# Fitting a helical minibinder to polyhydroxyalkanoic acid synthase

A leucine on a surface loop marked one end of the binding site on this target, polyhydroxyalkanoic acid synthase from Dyella monticola. From there, a strip of nonpolar side chains ran across to neighbouring helices, with charged residues along its rim.

The target sequence, possibly a single domain of the enzyme: MPSIDIRRPHQLSSAEAHAVIDKVAARMREKFDVQTQWQNEALTFQRPGINGKIAINSDEIHVSAQLGMLLSPLKSMIEQEIRRKLDEHFG

The starting design, an 86-residue minibinder: SAEDRRKIRIVLAVNRANLRRIRRKYAGNGSPGGRRRQIEELLLAIEDAEIAIKLFVPDEARSTPAYLAAMAELERQRRRVEALMQ

Here is the predicted structure of the unmutated complex.
């Protein structure tokens, strides 16, 4: 099963990072019809074909996800877009 | 933009390849359970393509001819698959 595993440094406080990820989660729910939940310092998200989480660590954001077979050919494009979004929000 | 159009073309190419692969996977399975699973997989493939396009194409580009044509193609695919459910 192909997987996404991206780590990106950040210099925000925990509260600031949490607020950014809340905004991202709202956008994900609106655009992609996914379910999201906070579990401690990680936002989990689920829909058919993709499950994952965005974890806030003290100095990095860790995005991990499992892709179903139908999205696997797009893995590198999805990774690139995730990195671009992280740069927009945490740059 | 040209980059948005390129990403759409790639997603649609992957989508068409996924539909062909699913049809081959079930080609020798004419049972009602096989047909039901085939239909479910086809619909998921179409939904995944829609999600990928929405991920890659920014909101301001969603009124462009390329985006609208892509969504129309996915809708035609969906209608064809749903017709198999009768």
């Amino acid at each position: 099963m192909p997987s996404i595993d991206i780590r990106r440094p950040h210099q925000l406080s925990s509260a600031e990072a949490h607020a950014v990820i809340d905004k991202v989660a709202a956008r994900m729910r609106e655009k992609f019809d996914v379910q999201t939940q906070w579990q401690n310092e990680a936002l989990t998200f689920q829909r058919p074909g993709i499950n994952g989480k965005i974890a806030i660590n003290s100095d990095e954001i860790h995005v991990s996800a499992q892709l179903g077979m139908l999205l696997s050919p797009l893995k590198s494009m999805i990774e690139q877009e995730i990195r671009r979004k992280l740069d927009e929000h945490f740059g | 933009s040209a980059e948005d159009r390129r990403k759409i073309r790639i997603v649609l190419a992957v989508n068409r390849a996924n539909l062909r692969r699913i049809r081959r996977k079930y080609a020798g399975n004419g049972s009602p359970g096989g047909r039901r699973r085939q239909i479910e997989e086809l619909l998921l493939a179409i939904e995944d393509a829609e999600i990928a396009i929405k991920l890659f194409v920014p909101d301001e580009a969603r009124s462009t001819p390329a985006y609208l044509a892509a969504m129309a193609e996915l809708e035609r695919q969906r209608r064809r698959v749903e017709a198999l459910m009768q």

Nothing was measured in a lab: every structure and every effect described here came from a computational prediction.

At the start, the binder's first helix lay against target Leu70, Pro73, Leu74 and Met77. Its second helix ran from target Leu70 and Arg47 to Phe32, Ile78 and Glu81, and its third faced target Lys31. Each variant was made by mutating the best design so far and was compared with that design.

## The second helix and the surface beyond it

A45R sharply reduced predicted binding. Binder Ala45 had rested against target Leu70, and with arginine there the binder could no longer be placed reliably on the target. A long, charged side chain probably could not fit where a methyl group had met the leucine.

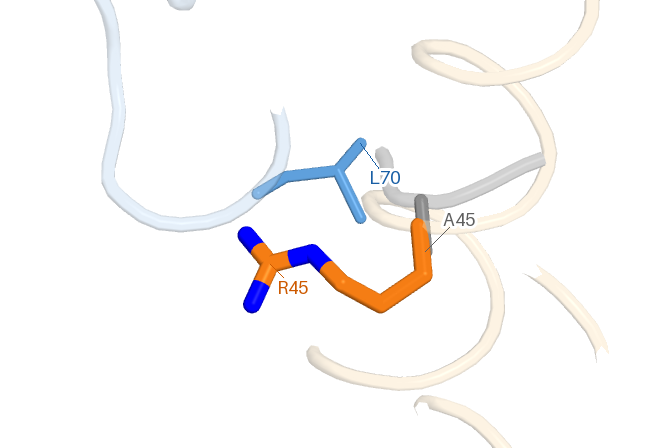
A45R beside target Leu70, with the old side chain in gray, the new one in orange and the target's residues in blue. The close-ups each come from a single predicted structure, whose polar contacts are dashed; the text counts only contacts that most of the models share.

E47G left predicted binding essentially unchanged and was not kept. Binder Glu47 had formed a salt bridge with target Arg47, whereas glycine hardly reached it. Salt bridges near solvent often contribute little, because water serves both charges nearly as well.

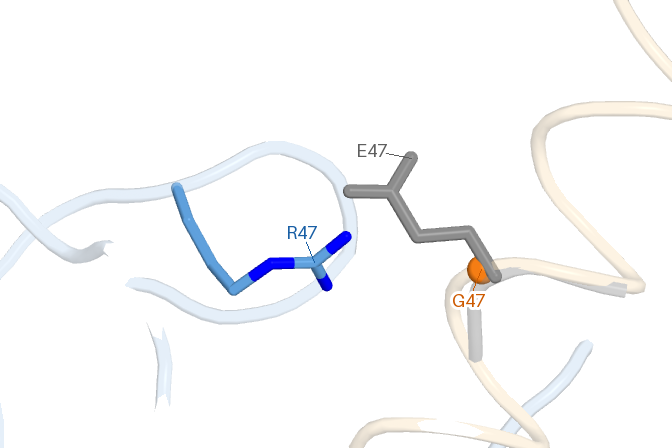
E47G beside target Arg47.

With E73R, in the binder's fourth helix, predicted binding was again about the same. Neither side chain made a lasting contact with the target, which likely explained why reversing the charge mattered so little.

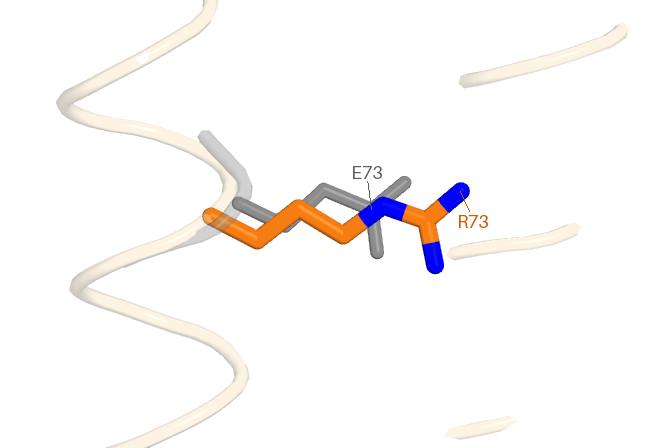
E73R, with no target residue near enough to draw.

Predicted binding was reduced by I51Q, back in the second helix. Glutamine still lay against target Phe32, as isoleucine had, but a polar amide was presumably a poorer partner for the ring. The bridge from binder Glu47 to target Arg47 also disappeared, although E47G suggested that this alone cost little. The starting design remained the best design so far.

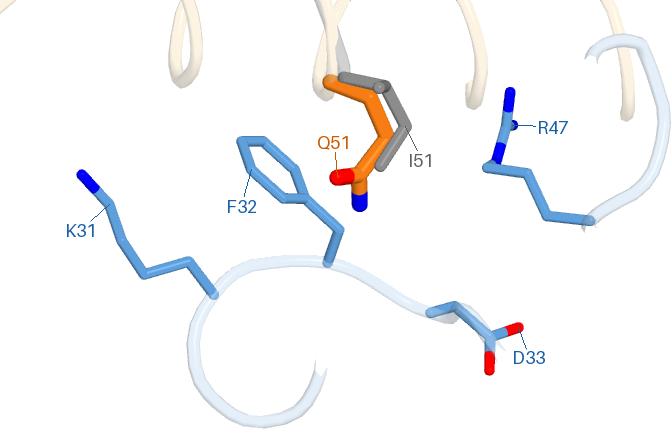
I51Q with target Lys31, Phe32, Asp33 and Arg47.

## The rim at target Lys31

R62E and M85R together improved predicted binding, and both were carried forward. Binder Arg62 had held a positive charge near target Lys31, and glutamate replaced that likely repulsion with a salt bridge. Binder position 85, in a loop, had no persistent target contact before or after. R62E was therefore the more plausible cause, but no variant separated the two.

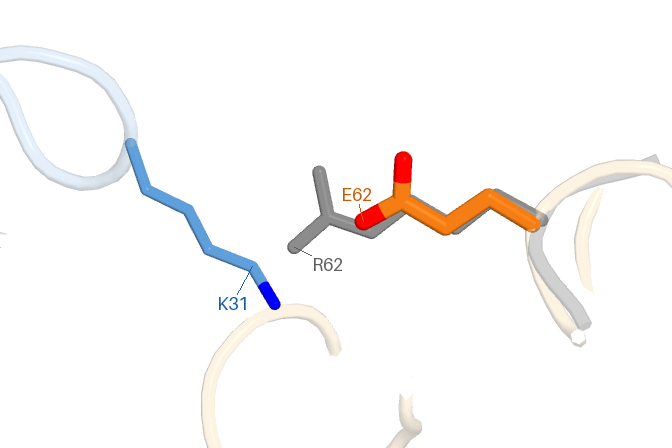
R62E beside target Lys31.

## The patch around target Phe32 and Ile78

Pairing R21I with L55V reduced predicted binding. Binder Arg21 had only grazed target Leu70, and isoleucine made no regular contact. Binder Leu55 had spanned target Phe32, Ile78 and Glu81, while the shorter valine kept only Phe32. That lost reach may have been the main cost, though neither mutation was tested alone.

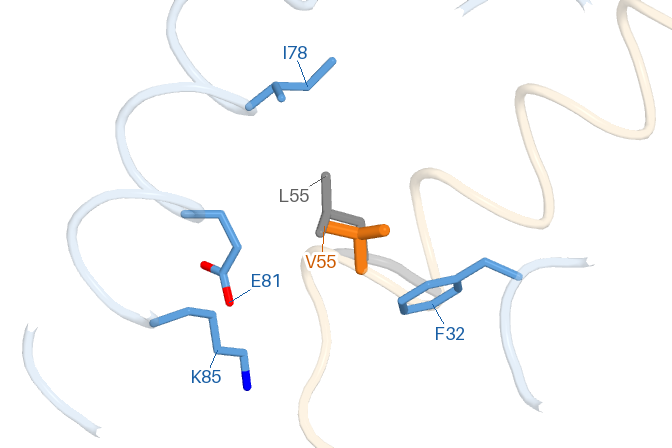
L55V with target Phe32, Ile78, Glu81 and Lys85.

L55Q brought a large reduction in predicted binding. Leucine's packing gave way to a complex with no dependable arrangement. Glutamine is close to leucine in size, so the likely problem was placing a polar group against target Phe32 and Ile78.

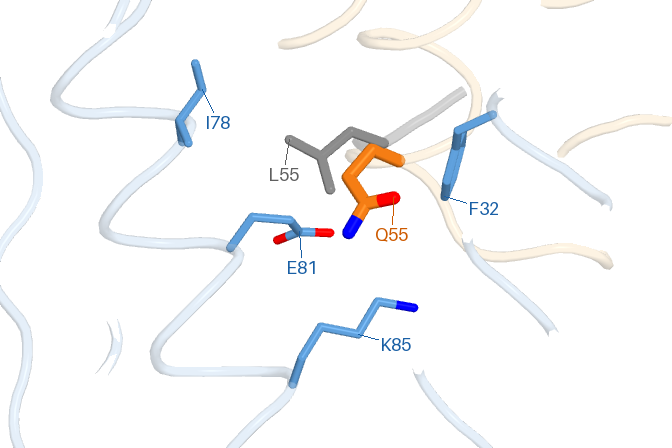
L55Q with target Phe32, Ile78, Glu81 and Lys85.

L55F improved predicted binding and joined the best design so far. Phenylalanine kept leucine's contacts with target Phe32, Ile78 and Glu81 and also reached Lys85. Read alongside valine and glutamine, this suggested room for a large nonpolar group, which could also lie along the carbon stems of glutamate and lysine.

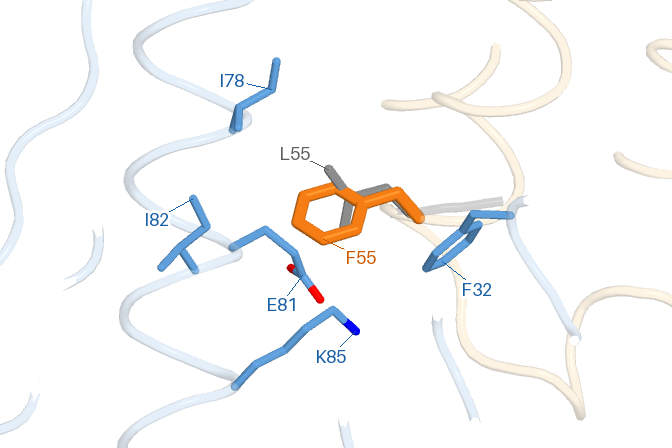
L55F with target Phe32, Ile78, Glu81, Ile82 and Lys85.

## Around the target's loops, and farther out

D48M also improved predicted binding and was kept. Binder Asp48 had formed a salt bridge with target Arg47 and touched Leu71. Methionine gave up the bridge but settled among target Arg47, Gly49, Ile50, Leu70 and Leu71. Nearby, binder Glu47 gained packing against target Arg47, and binder Ile51 against target Ile50. Despite the arginine, this area seemed to suit a flexible nonpolar chain better than a charge.

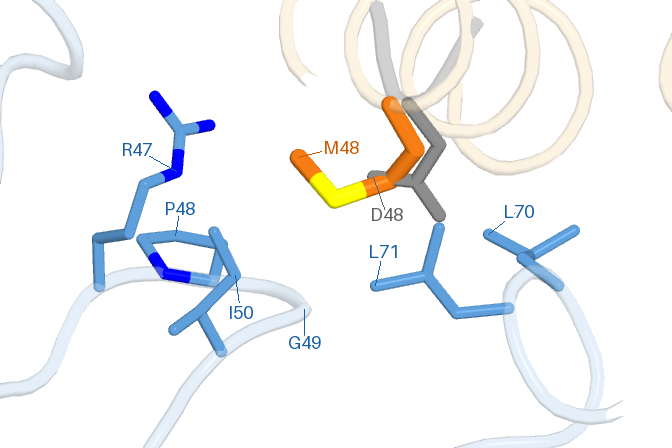
D48M with target Arg47, Pro48, Gly49, Ile50, Leu70 and Leu71.

Y67F made no appreciable difference to predicted binding and was left behind. Neither ring engaged the target from this spot in the fourth helix. Binder Phe55 picked up a contact with target Ile82, with no evident benefit.

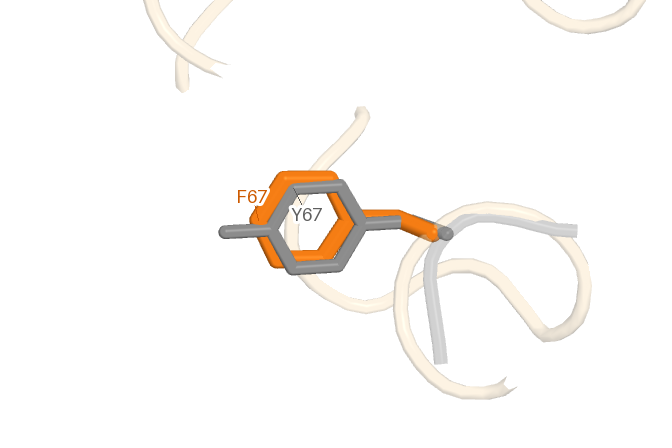
Y67F, with no target residue near enough to draw.

N18L, in the first helix, reduced predicted binding. Binder Asn18 had both touched target Leu70 and hydrogen-bonded to its backbone. Leucine lay against target Met69 and Leu70 but could not make that bond. Binder Val11 also lost contact with target Leu74, as did binder Leu44 and Ala45 with Leu70, so the bond may have helped seat the loop against both helices.

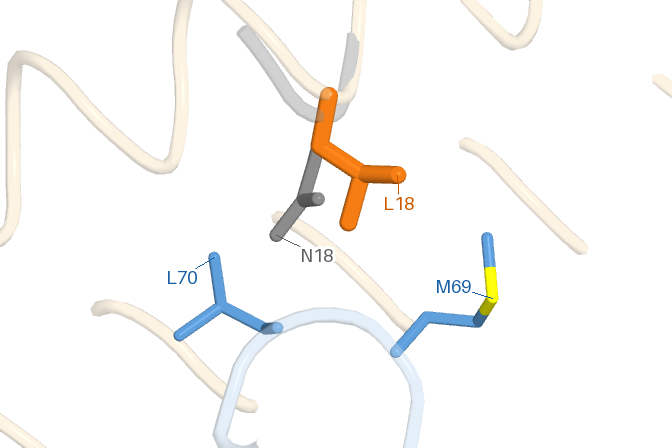
N18L with target Met69 and Leu70.

When A52K and E62Q were combined, predicted binding was greatly reduced. Binder Ala52 had just brushed target Leu74, whereas lysine pressed against Leu71 and Leu74 and hydrogen-bonded to the Leu70 backbone. Binder Asn18 lost its own bond to that backbone, and binder Val11 parted from Leu74. Meanwhile, glutamine at position 62 gave up the salt bridge with target Lys31. Crowding at the loop, the lost charge pair, or both could have been responsible.

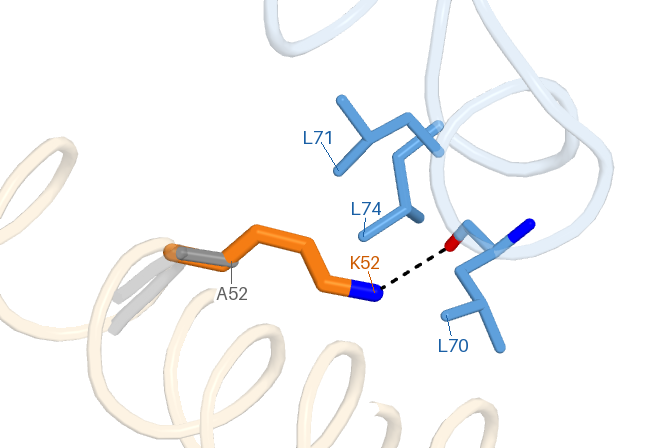
A52K with target Leu70, Leu71 and Leu74.

Predicted binding held steady with N18H. Histidine kept the hydrogen bond and packing with target Leu70 and added contact with Pro73. Elsewhere, binder Phe55 gained a backbone hydrogen bond to target Lys85, while binder Val14 and Ile51 lost target Leu74 and Ile50, respectively. The contrast with leucine suggested that hydrogen bonding was what counted here. Asn18 stayed.

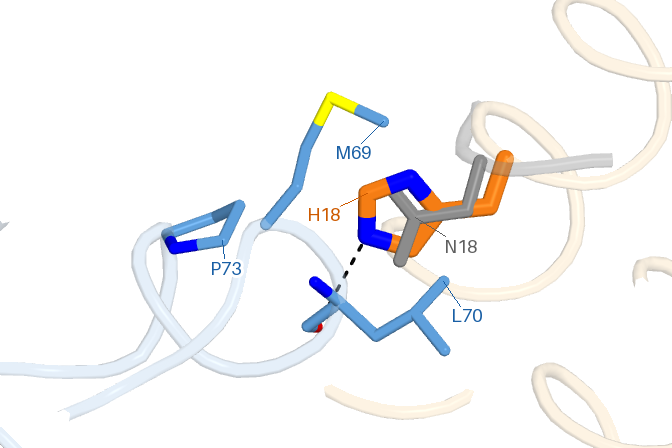
N18H with target Met69, Leu70 and Pro73.

E47K likewise left predicted binding about the same and was not adopted. Lysine lost the salt bridge and only skimmed target Asp33 and Arg47. Binder Phe55 again gained its backbone bond to target Lys85, and binder Ile51 lost target Ile50. As with glycine, the bridge at position 47 appeared dispensable.

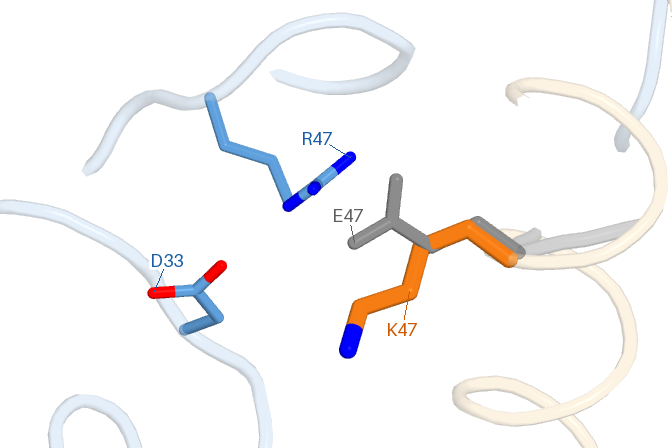
E47K with target Asp33 and Arg47.

## The target helix bearing Met77

The variant with F55N and F56I showed strongly reduced predicted binding. Asparagine at binder position 55 touched target Phe32 and made a backbone hydrogen bond to Lys85, but lost the ring's packing against Ile78, Glu81 and Lys85. Isoleucine at position 56 kept phenylalanine's partners, target Met77, Ile78 and Glu81. Earlier variants pointed toward position 55, although removing the neighbouring ring may also have contributed.

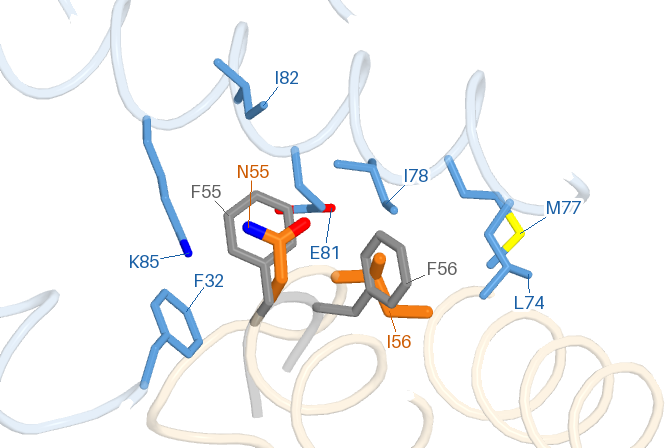
F55N and F56I with target Phe32, Leu74, Met77, Ile78, Glu81, Ile82 and Lys85.

F56K reduced predicted binding by a wide margin. Lysine retained contact with target Met77 but not Ile78 or Glu81, and the binder shifted. Its second helix found new contacts with target Leu70, Leu71 and Pro73, while binder Lys7 and Ile10 left Met77 and Lys7 lost its salt bridge with Glu81. The shift plausibly avoided burying a charge where the ring had been.

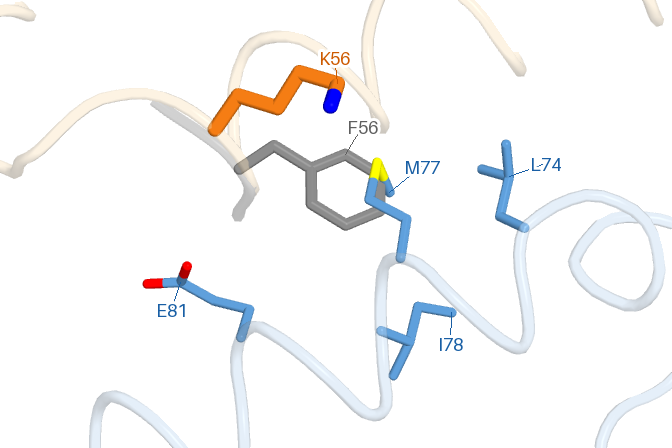
F56K with target Leu74, Met77, Ile78 and Glu81.

## The whole interface

The best design overall carried D48M, L55F, R62E and M85R. Its predicted binding was greatly improved over the start, and its interface was modelled with confidence.

The final sequence: SAEDRRKIRIVLAVNRANLRRIRRKYAGNGSPGGRRRQIEELLLAIEMAEIAIKFFVPDEAESTPAYLAAMAELERQRRRVEALRQ

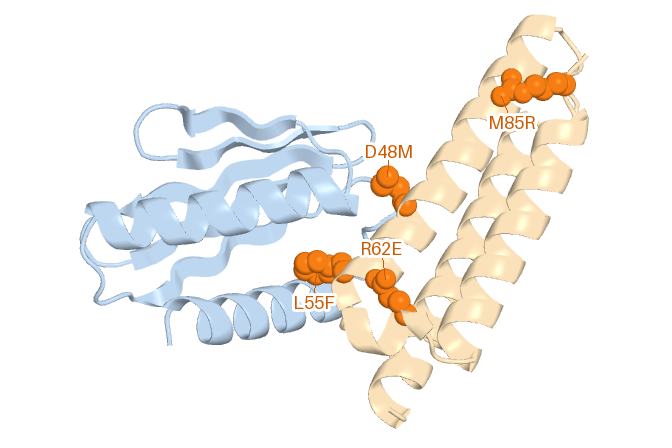
The final complex, with the target in pale blue, the binder in pale orange and the side chains that differ from the start as orange spheres.

Against this target, the predictions favored a nonpolar core on the binder's second helix: flexible Met48 between target Ile50 and Leu71, Ile51 against Phe32, and large rings at positions 55 and 56 over Phe32, Met77 and Ile78. Around target Leu70, they favored a hydrogen-bonding asparagine or histidine at binder position 18, and a small side chain at 45 and probably 52. Acidic residues at 59 and 62 paired with target Lys31, though the gain from Glu62 was never isolated. Binder positions 47, 67 and 73 tolerated the mutations tried. The predictions argued against placing polar or charged groups in the core, shrinking position 55, crowding the Leu70 loop, or giving up the hydrogen bond from position 18 to that loop's backbone.